Fitting a Minibinder to a Paraburkholderia Head-Tail Connector Protein

The site on this Paraburkholderia head-tail connector protein posed a problem of mixed chemistry. Its largely helical surface set nonpolar side chains among arginines and a lysine, so a binder had to cover greasy patches while accommodating positive charge. The starting binder had 74 residues in three helices.

Target sequence: MAELVDARLVSGYLRIDAGAEDAVVRMLVDSAVQHATDYLNRRVFANETDLAAAVKSGTAGEHPMIVNAAIRAAILKLTAELFANRENSALGVVSEIPFSVRNLLRPHRITAGL

Starting binder sequence: SEEELLEALEEFMKADKKKDKAIKSGDKKKIKKEAKKAFKAFKKFADVEGDDSVNDEALAAFMKSVLEDAEALQ

Folding the sequences together gives this model.
Amino acid sequence: MAELVDARLVSGYLRIDAGAEDAVVRMLVDSAVQHATDYLNRRVFANETDLAAAVKSGTAGEHPMIVNAAIRAAILKLTAELFANRENSALGVVSEIPFSVRNLLRPHRITAGL
Amino acid sequence: SEEELLEALEEFMKADKKKDKAIKSGDKKKIKKEAKKAFKAFKKFADVEGDDSVNDEALAAFMKSVLEDAEALQ
């Protein structure tokens, strides 16, 4: 399954060497993706192939979508926020999506069933 | 290129921070001005990524989201 954001772009944005802190960065990216997709209330796929496979297997949900620039930028913002606060483990403090992330995600949000 | 993406992303992130500060200020004219600047920078990032969906409809939705956040803080 293809990733939603390029790991090299993540490392470049965080200004760390490729491969440095890989385990922590991967965990933070996964958390950022989880927060973004929870807010969107829909499954997000990297491409048509992954979406089609999920539809065929019944795992795509009701409103699947293909990732776009807004969602990738939102994930990068969330990852950077989590990375800056990684020492405090203050992930619970950001239960609500920040303005900068929300402005990117809200136009794509599915609110039915919320 | 990756270098172009990083430059565009960083420009967007800087403009977006100014938008956030404007939202917190409550100055509706400044909010609209800074949000439009942030959207222009975001569109540049989207263009480098090849995402053609960032159009006038996307701008309107972005502005609506920004103004909703501004009203929630009042």
């Amino acid at each position: 399954m293809a990733e939603l954001v390029d790991a090299r772009l993540v490392s470049g944005y965080l200004r760390i060497d490729a491969g440095a802190e890989d385990a922590v960065v991967r965990m933070l990216v996964d958390s950022a993706v989880q927060h973004a997709t929870d807010y969107l209330n829909r499954r997000v796929f990297a491409n048509e192939t992954d979406l089609a496979a999920a539809v065929k297997s019944g795992t795509a949900g009701e409103h699947p979508m293909i990732v776009n620039a807004a969602i990738r930028a939102a994930i990068l913002k969330l990852t950077a926020e989590l990375f800056a606060n990684r020492e405090n483990s203050a992930l619970g403090v950001v239960s609500e999506i920040p303005f900068s992330v929300r402005n990117l995600l809200r136009p794509h949000r599915i609110t039915a069933g919320l | 290129s990756e270098e172009e993406l990083l430059e565009a992303l960083e420009e967007f992130m800087k403009a977006d921070k100014k938008k956030d500060k404007a939202i917190k200020s409550g100055d509706k004219k400044k909010i609209k001005k800074e949000a439009k600047k942030a959207f222009k920078a975001f569109k540049k990032f989207a263009d480098v990524e090849g995402d053609d969906s960032v159009n006038d409809e996307a701008l309107a939705a972005f502005m609506k989201s920004v103004l909703e956040d501004a009203e929630a803080l009042q």

All structures and binding effects here were model predictions, and experiments might show otherwise. Every edit was made to the binder, starting from the running best.

Round 1. With leucine in place of Glu49, predicted binding surpassed that of the starting design. The helix 2 glutamate had formed a salt bridge with target Arg72, whereas leucine packed against that arginine and target Ala69. Arginine has a hydrocarbon stem, and covering it probably repaid the loss of an exposed ion pair. Leu49 was carried forward.

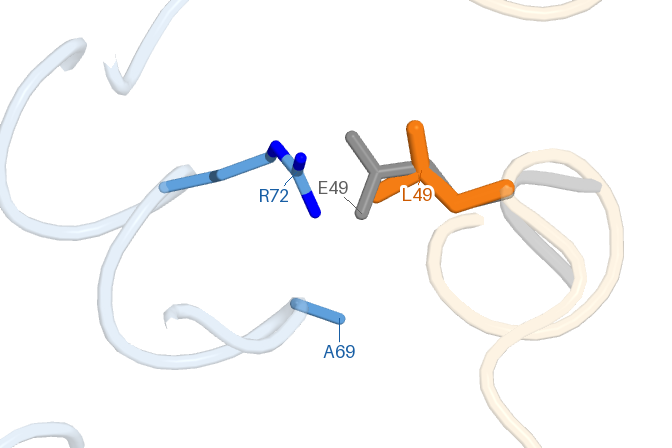
Leucine in place of Glu49 beside target Ala69 and Arg72, with the old side chain gray, the new one orange and target residues blue. The close-ups each come from a single predicted structure, whose polar contacts are dashed; a bond that most other predictions lack is treated as absent in the text.

Round 2. Aspartate in place of Glu2, tryptophan in place of Leu6 and leucine in place of Lys24 gave far worse predicted binding than the running best. These helix 1 positions kept their target partners: Arg8 for the first, Leu9, Gly12 and Tyr13 for the second, and Phe99 for the third. Binder Glu10 lost target Tyr13 and binder Leu49 lost target Arg72, but the contacts hardly explained so large a drop.

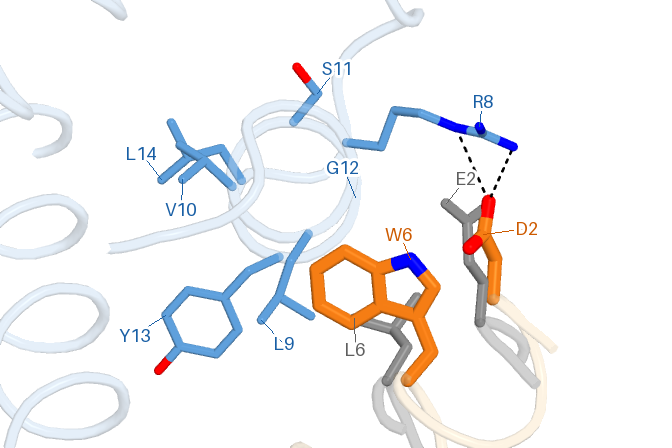
Tryptophan in place of Leu6 and aspartate in place of Glu2, near target Arg8, Leu9, Gly12 and Tyr13.

Round 3. With tyrosine in place of Asp16, phenylalanine in place of Ala46 and tyrosine in place of Ser65, the binder was predicted to bind far less tightly. No reliable pose emerged. Asp16 had rested on target Ser100, Ala46 had grazed target Ala69, and Ser65 had hydrogen-bonded to target Asn103 and Arg106. Three added rings may have crowded the interface.

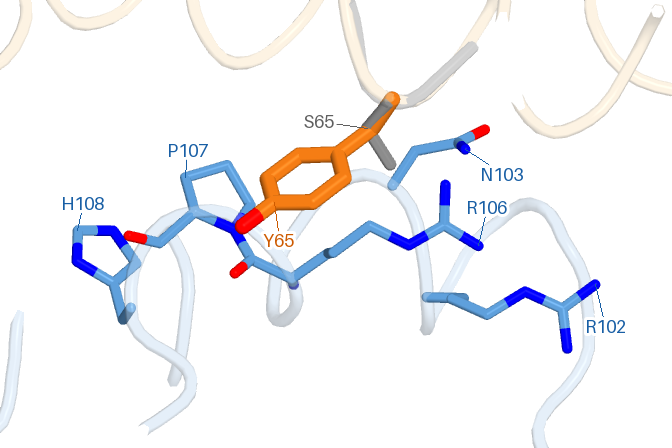
Tyrosine in place of Ser65, overlaid on the earlier pose near target Asn103, Arg106 and Pro107.

Round 4. The variant with tyrosine in place of Leu9, aspartate in place of Lys17 and methionine in place of Asp69 had sharply decreased predicted affinity. It could not be placed with confidence. Binder Leu9 had nestled against target Leu9, Tyr13 and Leu76, while Lys17 scarcely reached target Lys77. Methionine could not reproduce the salt bridges from Asp69 to target Arg102 and Arg106, one plausible cost.

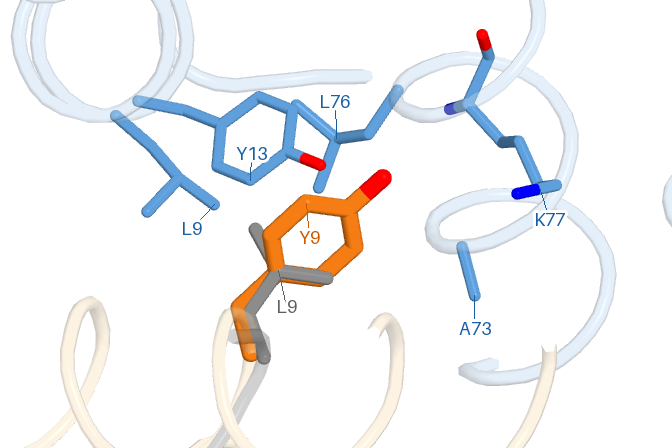
Tyrosine in place of binder Leu9, near target Leu9, Tyr13 and Leu76.

Round 5. Introducing alanine in place of Glu10 and tyrosine in place of both Phe42 and Phe62 brought a decline in predicted binding. Alanine gave up packing on target Tyr13 and a salt bridge to target Arg15. Both tyrosines preserved the old ring contacts, and Tyr42 added a hydrogen bond to the backbone of target Ala70, apparently too little compensation.

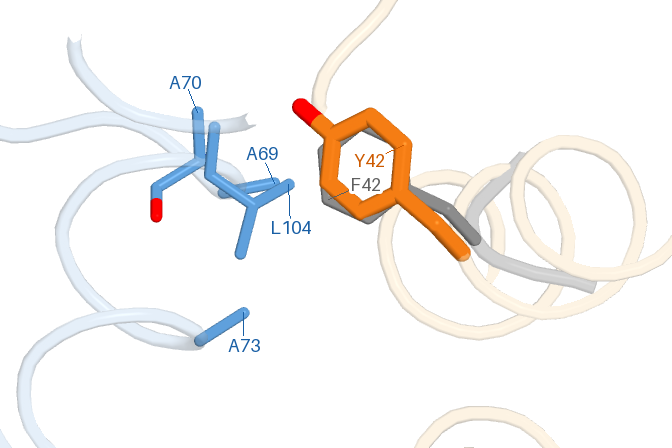
Tyrosine in place of Phe42, near target Ala69, Ala70 and Leu104.

Round 6. With glycine in place of Lys19, tyrosine in place of Leu49 and glutamine in place of Phe62, modelled binding moved steeply downward. The pose became uncertain. Lys19 and Phe62 had both engaged target Asn103, and Leu49 had covered target Ala69 and Arg72. Glycine also tends to destabilize helices, although no single edit could be blamed.

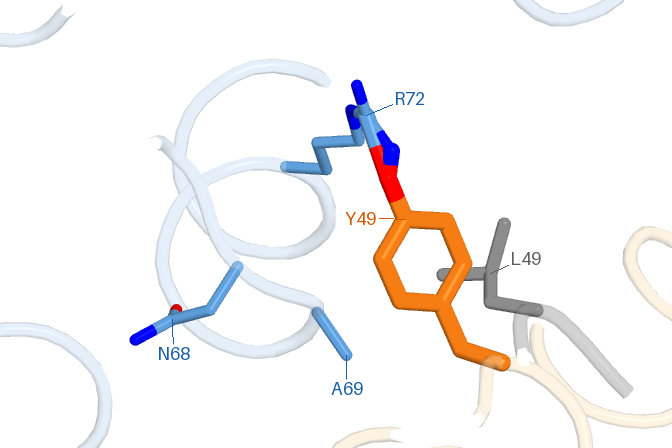
Tyrosine in place of Leu49, near target Asn68, Ala69 and Arg72.

Round 7. With isoleucine in place of Leu5, leucine in place of Glu10 and asparagine in place of Asp51, predicted binding trailed that of the running best. Ile5 still touched target Leu9, and Leu10 kept target Tyr13 but could not pair with target Arg15. In the binder's loop, Asn51 traded a hydrogen bond to the backbone of target Ala69 for one to target Arg72, which binder Leu49 no longer covered.

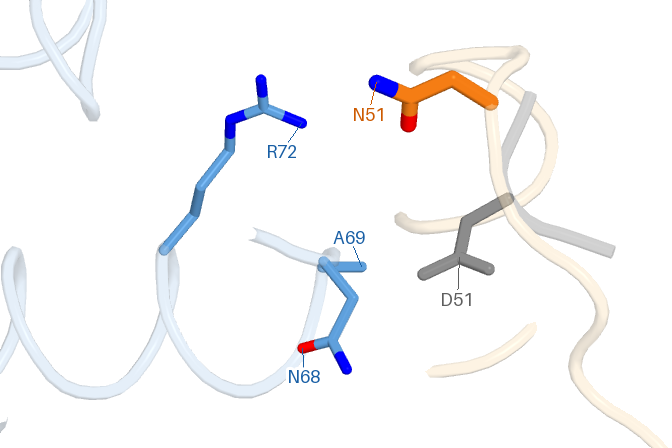
Asparagine in place of Asp51, near target Asn68, Ala69 and Arg72.

Round 8. Leucine in place of both Phe12 and Phe42, with alanine in place of Leu73, was predicted to be worse than the running best. Leu12 lost target Leu104, Leu42 kept target Ala70 and Leu104 but lost Ala69, and Ala73 only brushed target Phe99. Shrinking three side chains together probably left too little nonpolar surface buried.

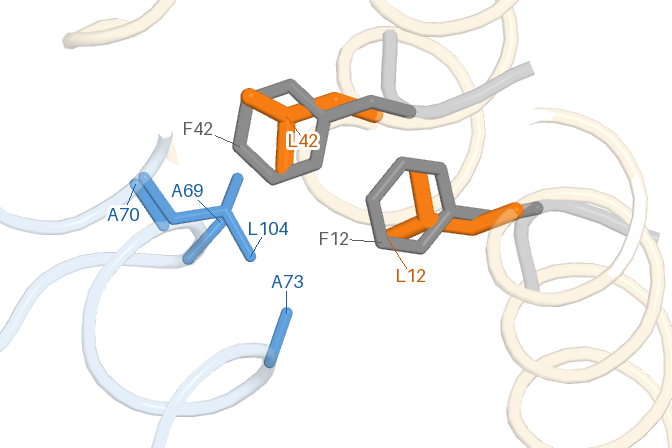
Leucine in place of Phe42 and Phe12, near target Ala69, Ala70, Ala73 and Leu104.

Round 9. With leucine in place of Asp16, the binder was expected to bind less tightly. Leucine still packed on target Ser100 and added a backbone hydrogen bond to it. The lost negative charge may have mattered more: Asp16 had paired with target Lys77 in the starting design, though not in the running best.

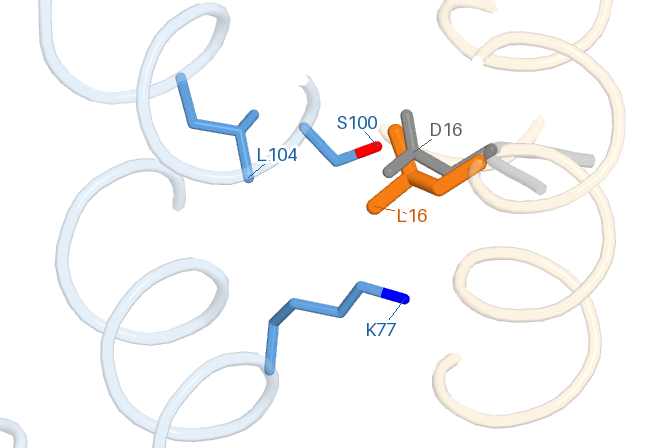
Leucine in place of Asp16, near target Lys77, Ser100 and Leu104.

Round 10. For tryptophan in place of Leu9, valine in place of Met13 and methionine in place of Phe42, computed affinity decreased greatly. Tryptophan extended its reach to target Ala73 and Lys77, but Val13 lost that lysine and Met42 lost target Ala69. Binder Leu6 and Glu10 both left target Tyr13, suggesting that the bulky ring had displaced helix 1.

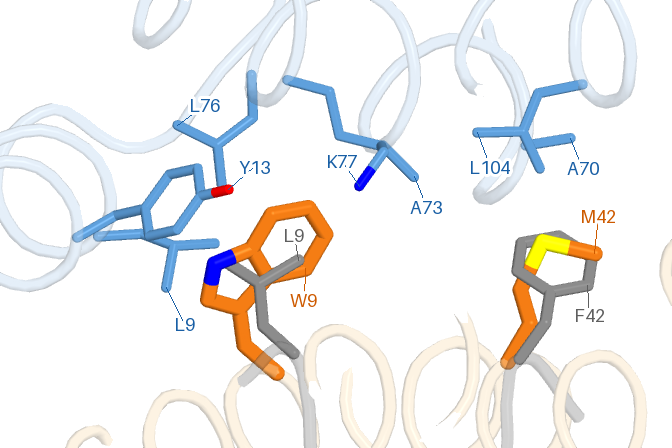
Tryptophan in place of binder Leu9 and methionine in place of Phe42, near target Tyr13, Ala73, Leu76, Lys77 and Leu104.

Round 11. Introducing phenylalanine in place of Leu6, tyrosine in place of Phe42 and asparagine in place of Asp69 produced a large decline in predicted binding. No dependable pose was found. Larger side chains replaced those that had met target Gly12 and Ala70, and neutral asparagine could not form salt bridges with target Arg102 and Arg106. As in round 4, losing that charge was a suspect.

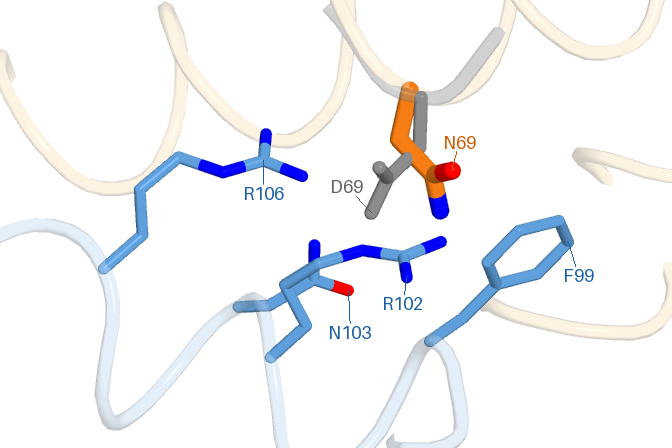
Asparagine in place of Asp69, overlaid on the earlier pose near target Phe99, Arg102, Asn103 and Arg106.

Round 12. With leucine in place of both Lys28 and Phe42, and isoleucine in place of Glu68, modelled binding moved upward. Position 28 made no lasting target contact before or after. Leu42 held target Ala69 and Ala70 but released Leu104, while Ile68 packed on target Arg106 without the former salt bridge. Elsewhere, binder Met13 reached target Leu76 and binder Asp20 paired with target Lys77. All three edits were carried forward.

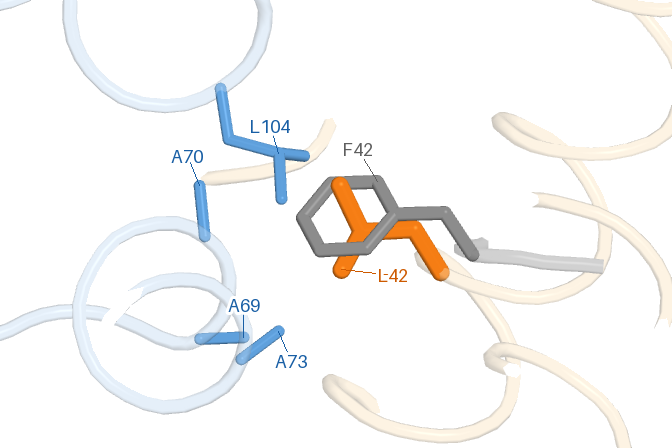
Leucine in place of Phe42, near target Ala69, Ala70, Ala73 and Leu104.

Round 13. With glutamate back in place of Ile68, predicted binding fell short of the running best. The salt bridge to target Arg106 returned, but the packing against it disappeared. This single edit showed that isoleucine contributed, presumably by covering the arginine's stem while binder Asp69 met its charge.

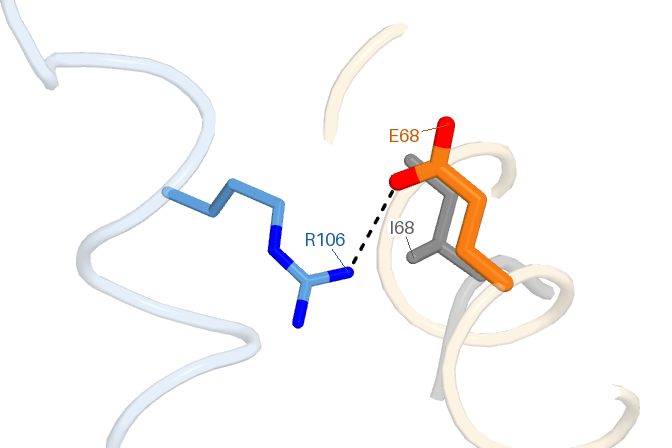
Glutamate in place of Ile68, beside target Arg106.

Round 14. Asparagine in place of Ser65 was predicted to bind worse than the running best. It kept hydrogen bonds to target Arg106 but lost serine's packing and hydrogen bond with target Asn103. Binder Asp69 also lost its bridge to target Arg102. This spot on helix 3 seemed too tight for a larger polar group.

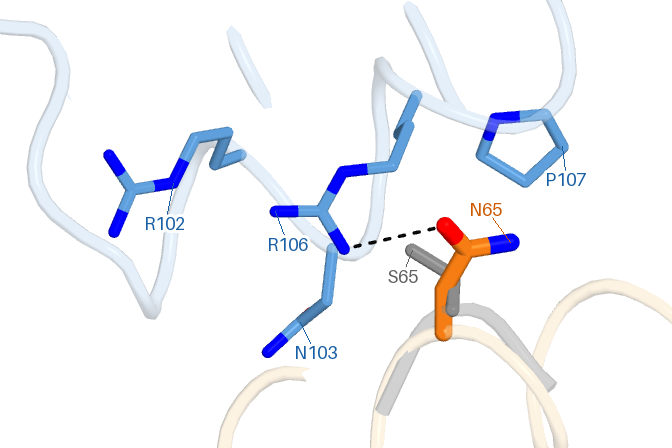
Asparagine in place of Ser65, near target Arg102, Asn103, Arg106 and Pro107.

Round 15. With leucine in place of Phe45, methionine in place of Ala61 and glutamate in place of Ile68, the binder was predicted to bind much less tightly. Met61 stayed on target Pro107, and Glu68 again exchanged packing for an ion pair. Leu45 lost the ring's contacts with target Leu9 and Ala69, which likely compounded the penalty seen in round 13.

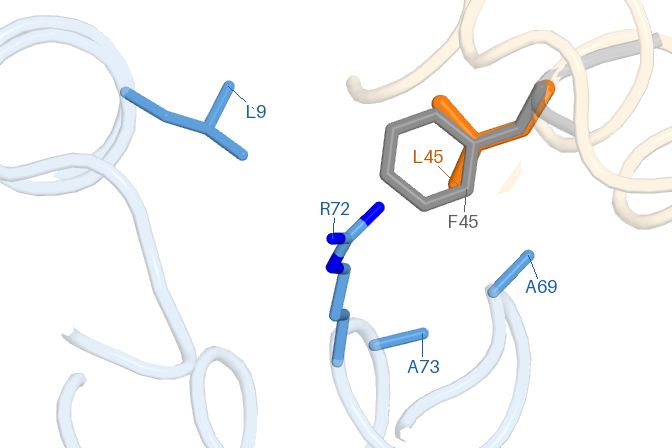
Leucine in place of Phe45, near target Leu9, Ala69, Arg72 and Ala73.

Round 16. For tyrosine in place of Ser65, this time alone, computed affinity decreased. The ring lay against target Arg106 and Pro107 but made none of serine's hydrogen bonds, and binder Ile68 lost its hold on Arg106. Like asparagine, tyrosine was probably too large to fit as serine had.

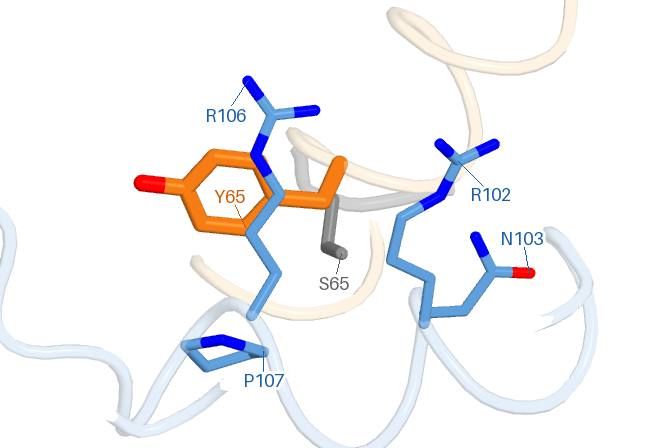
Tyrosine in place of Ser65, near target Asn103, Arg106 and Pro107.

Round 17. Introducing leucine in place of Ala61 gave essentially no shift in predicted binding. Both side chains packed on target Pro107, so the extra carbons apparently added little. Alanine was retained.

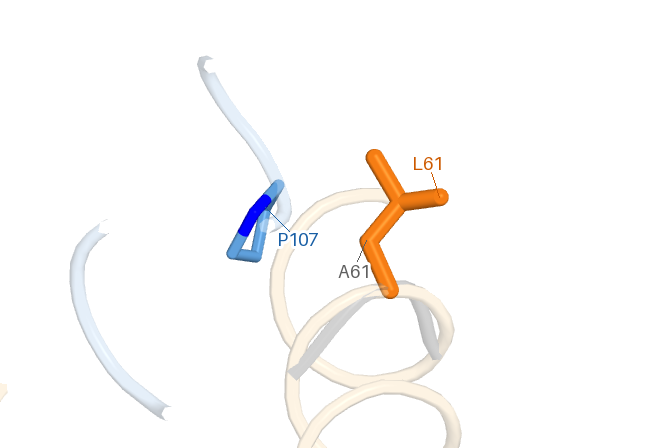
Leucine in place of Ala61, beside target Pro107.

The best design overall came from round 12 and carried Leu28, Leu42, Leu49 and Ile68. Its modelled interface was confident, and its predicted binding far exceeded that of the starting design.

Final binder sequence: SEEELLEALEEFMKADKKKDKAIKSGDLKKIKKEAKKAFKALKKFADVLGDDSVNDEALAAFMKSVLIDAEALQ

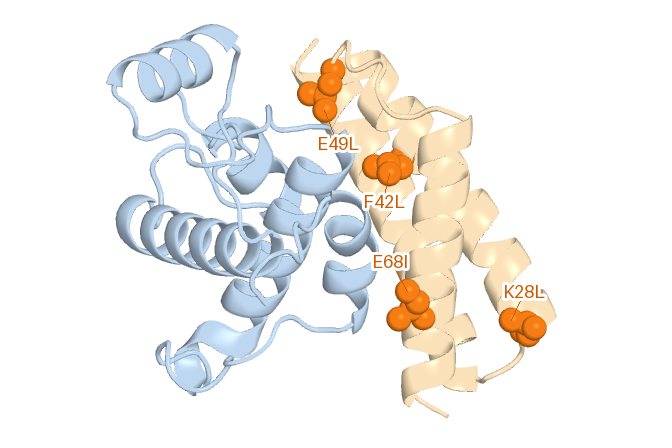
The final complex, with the target pale blue, the binder pale orange and side chains that differ from the start as orange spheres.

The predictions favored aliphatic side chains at binder positions 49 and 68, packed against target Arg72 and Arg106, over glutamates paired with them. They also favored small, hydrogen-bonding Ser65 beside target Asn103 and Arg106, and acidic Asp16 near target Lys77. Position 61 accepted alanine or leucine.

Evidence from combined edits was less certain. It supported keeping binder Asp69 against target Arg102 and Arg106, and a nonpolar core of binder Leu6, Leu9, Phe12, Met13 and Phe45 over target Leu9, Tyr13, Leu76 and Leu104. The predictions argued against enlarging position 65 and, more tentatively, against neutralizing Asp69, placing aromatic rings at positions 6 and 9, or shrinking several nonpolar side chains at once.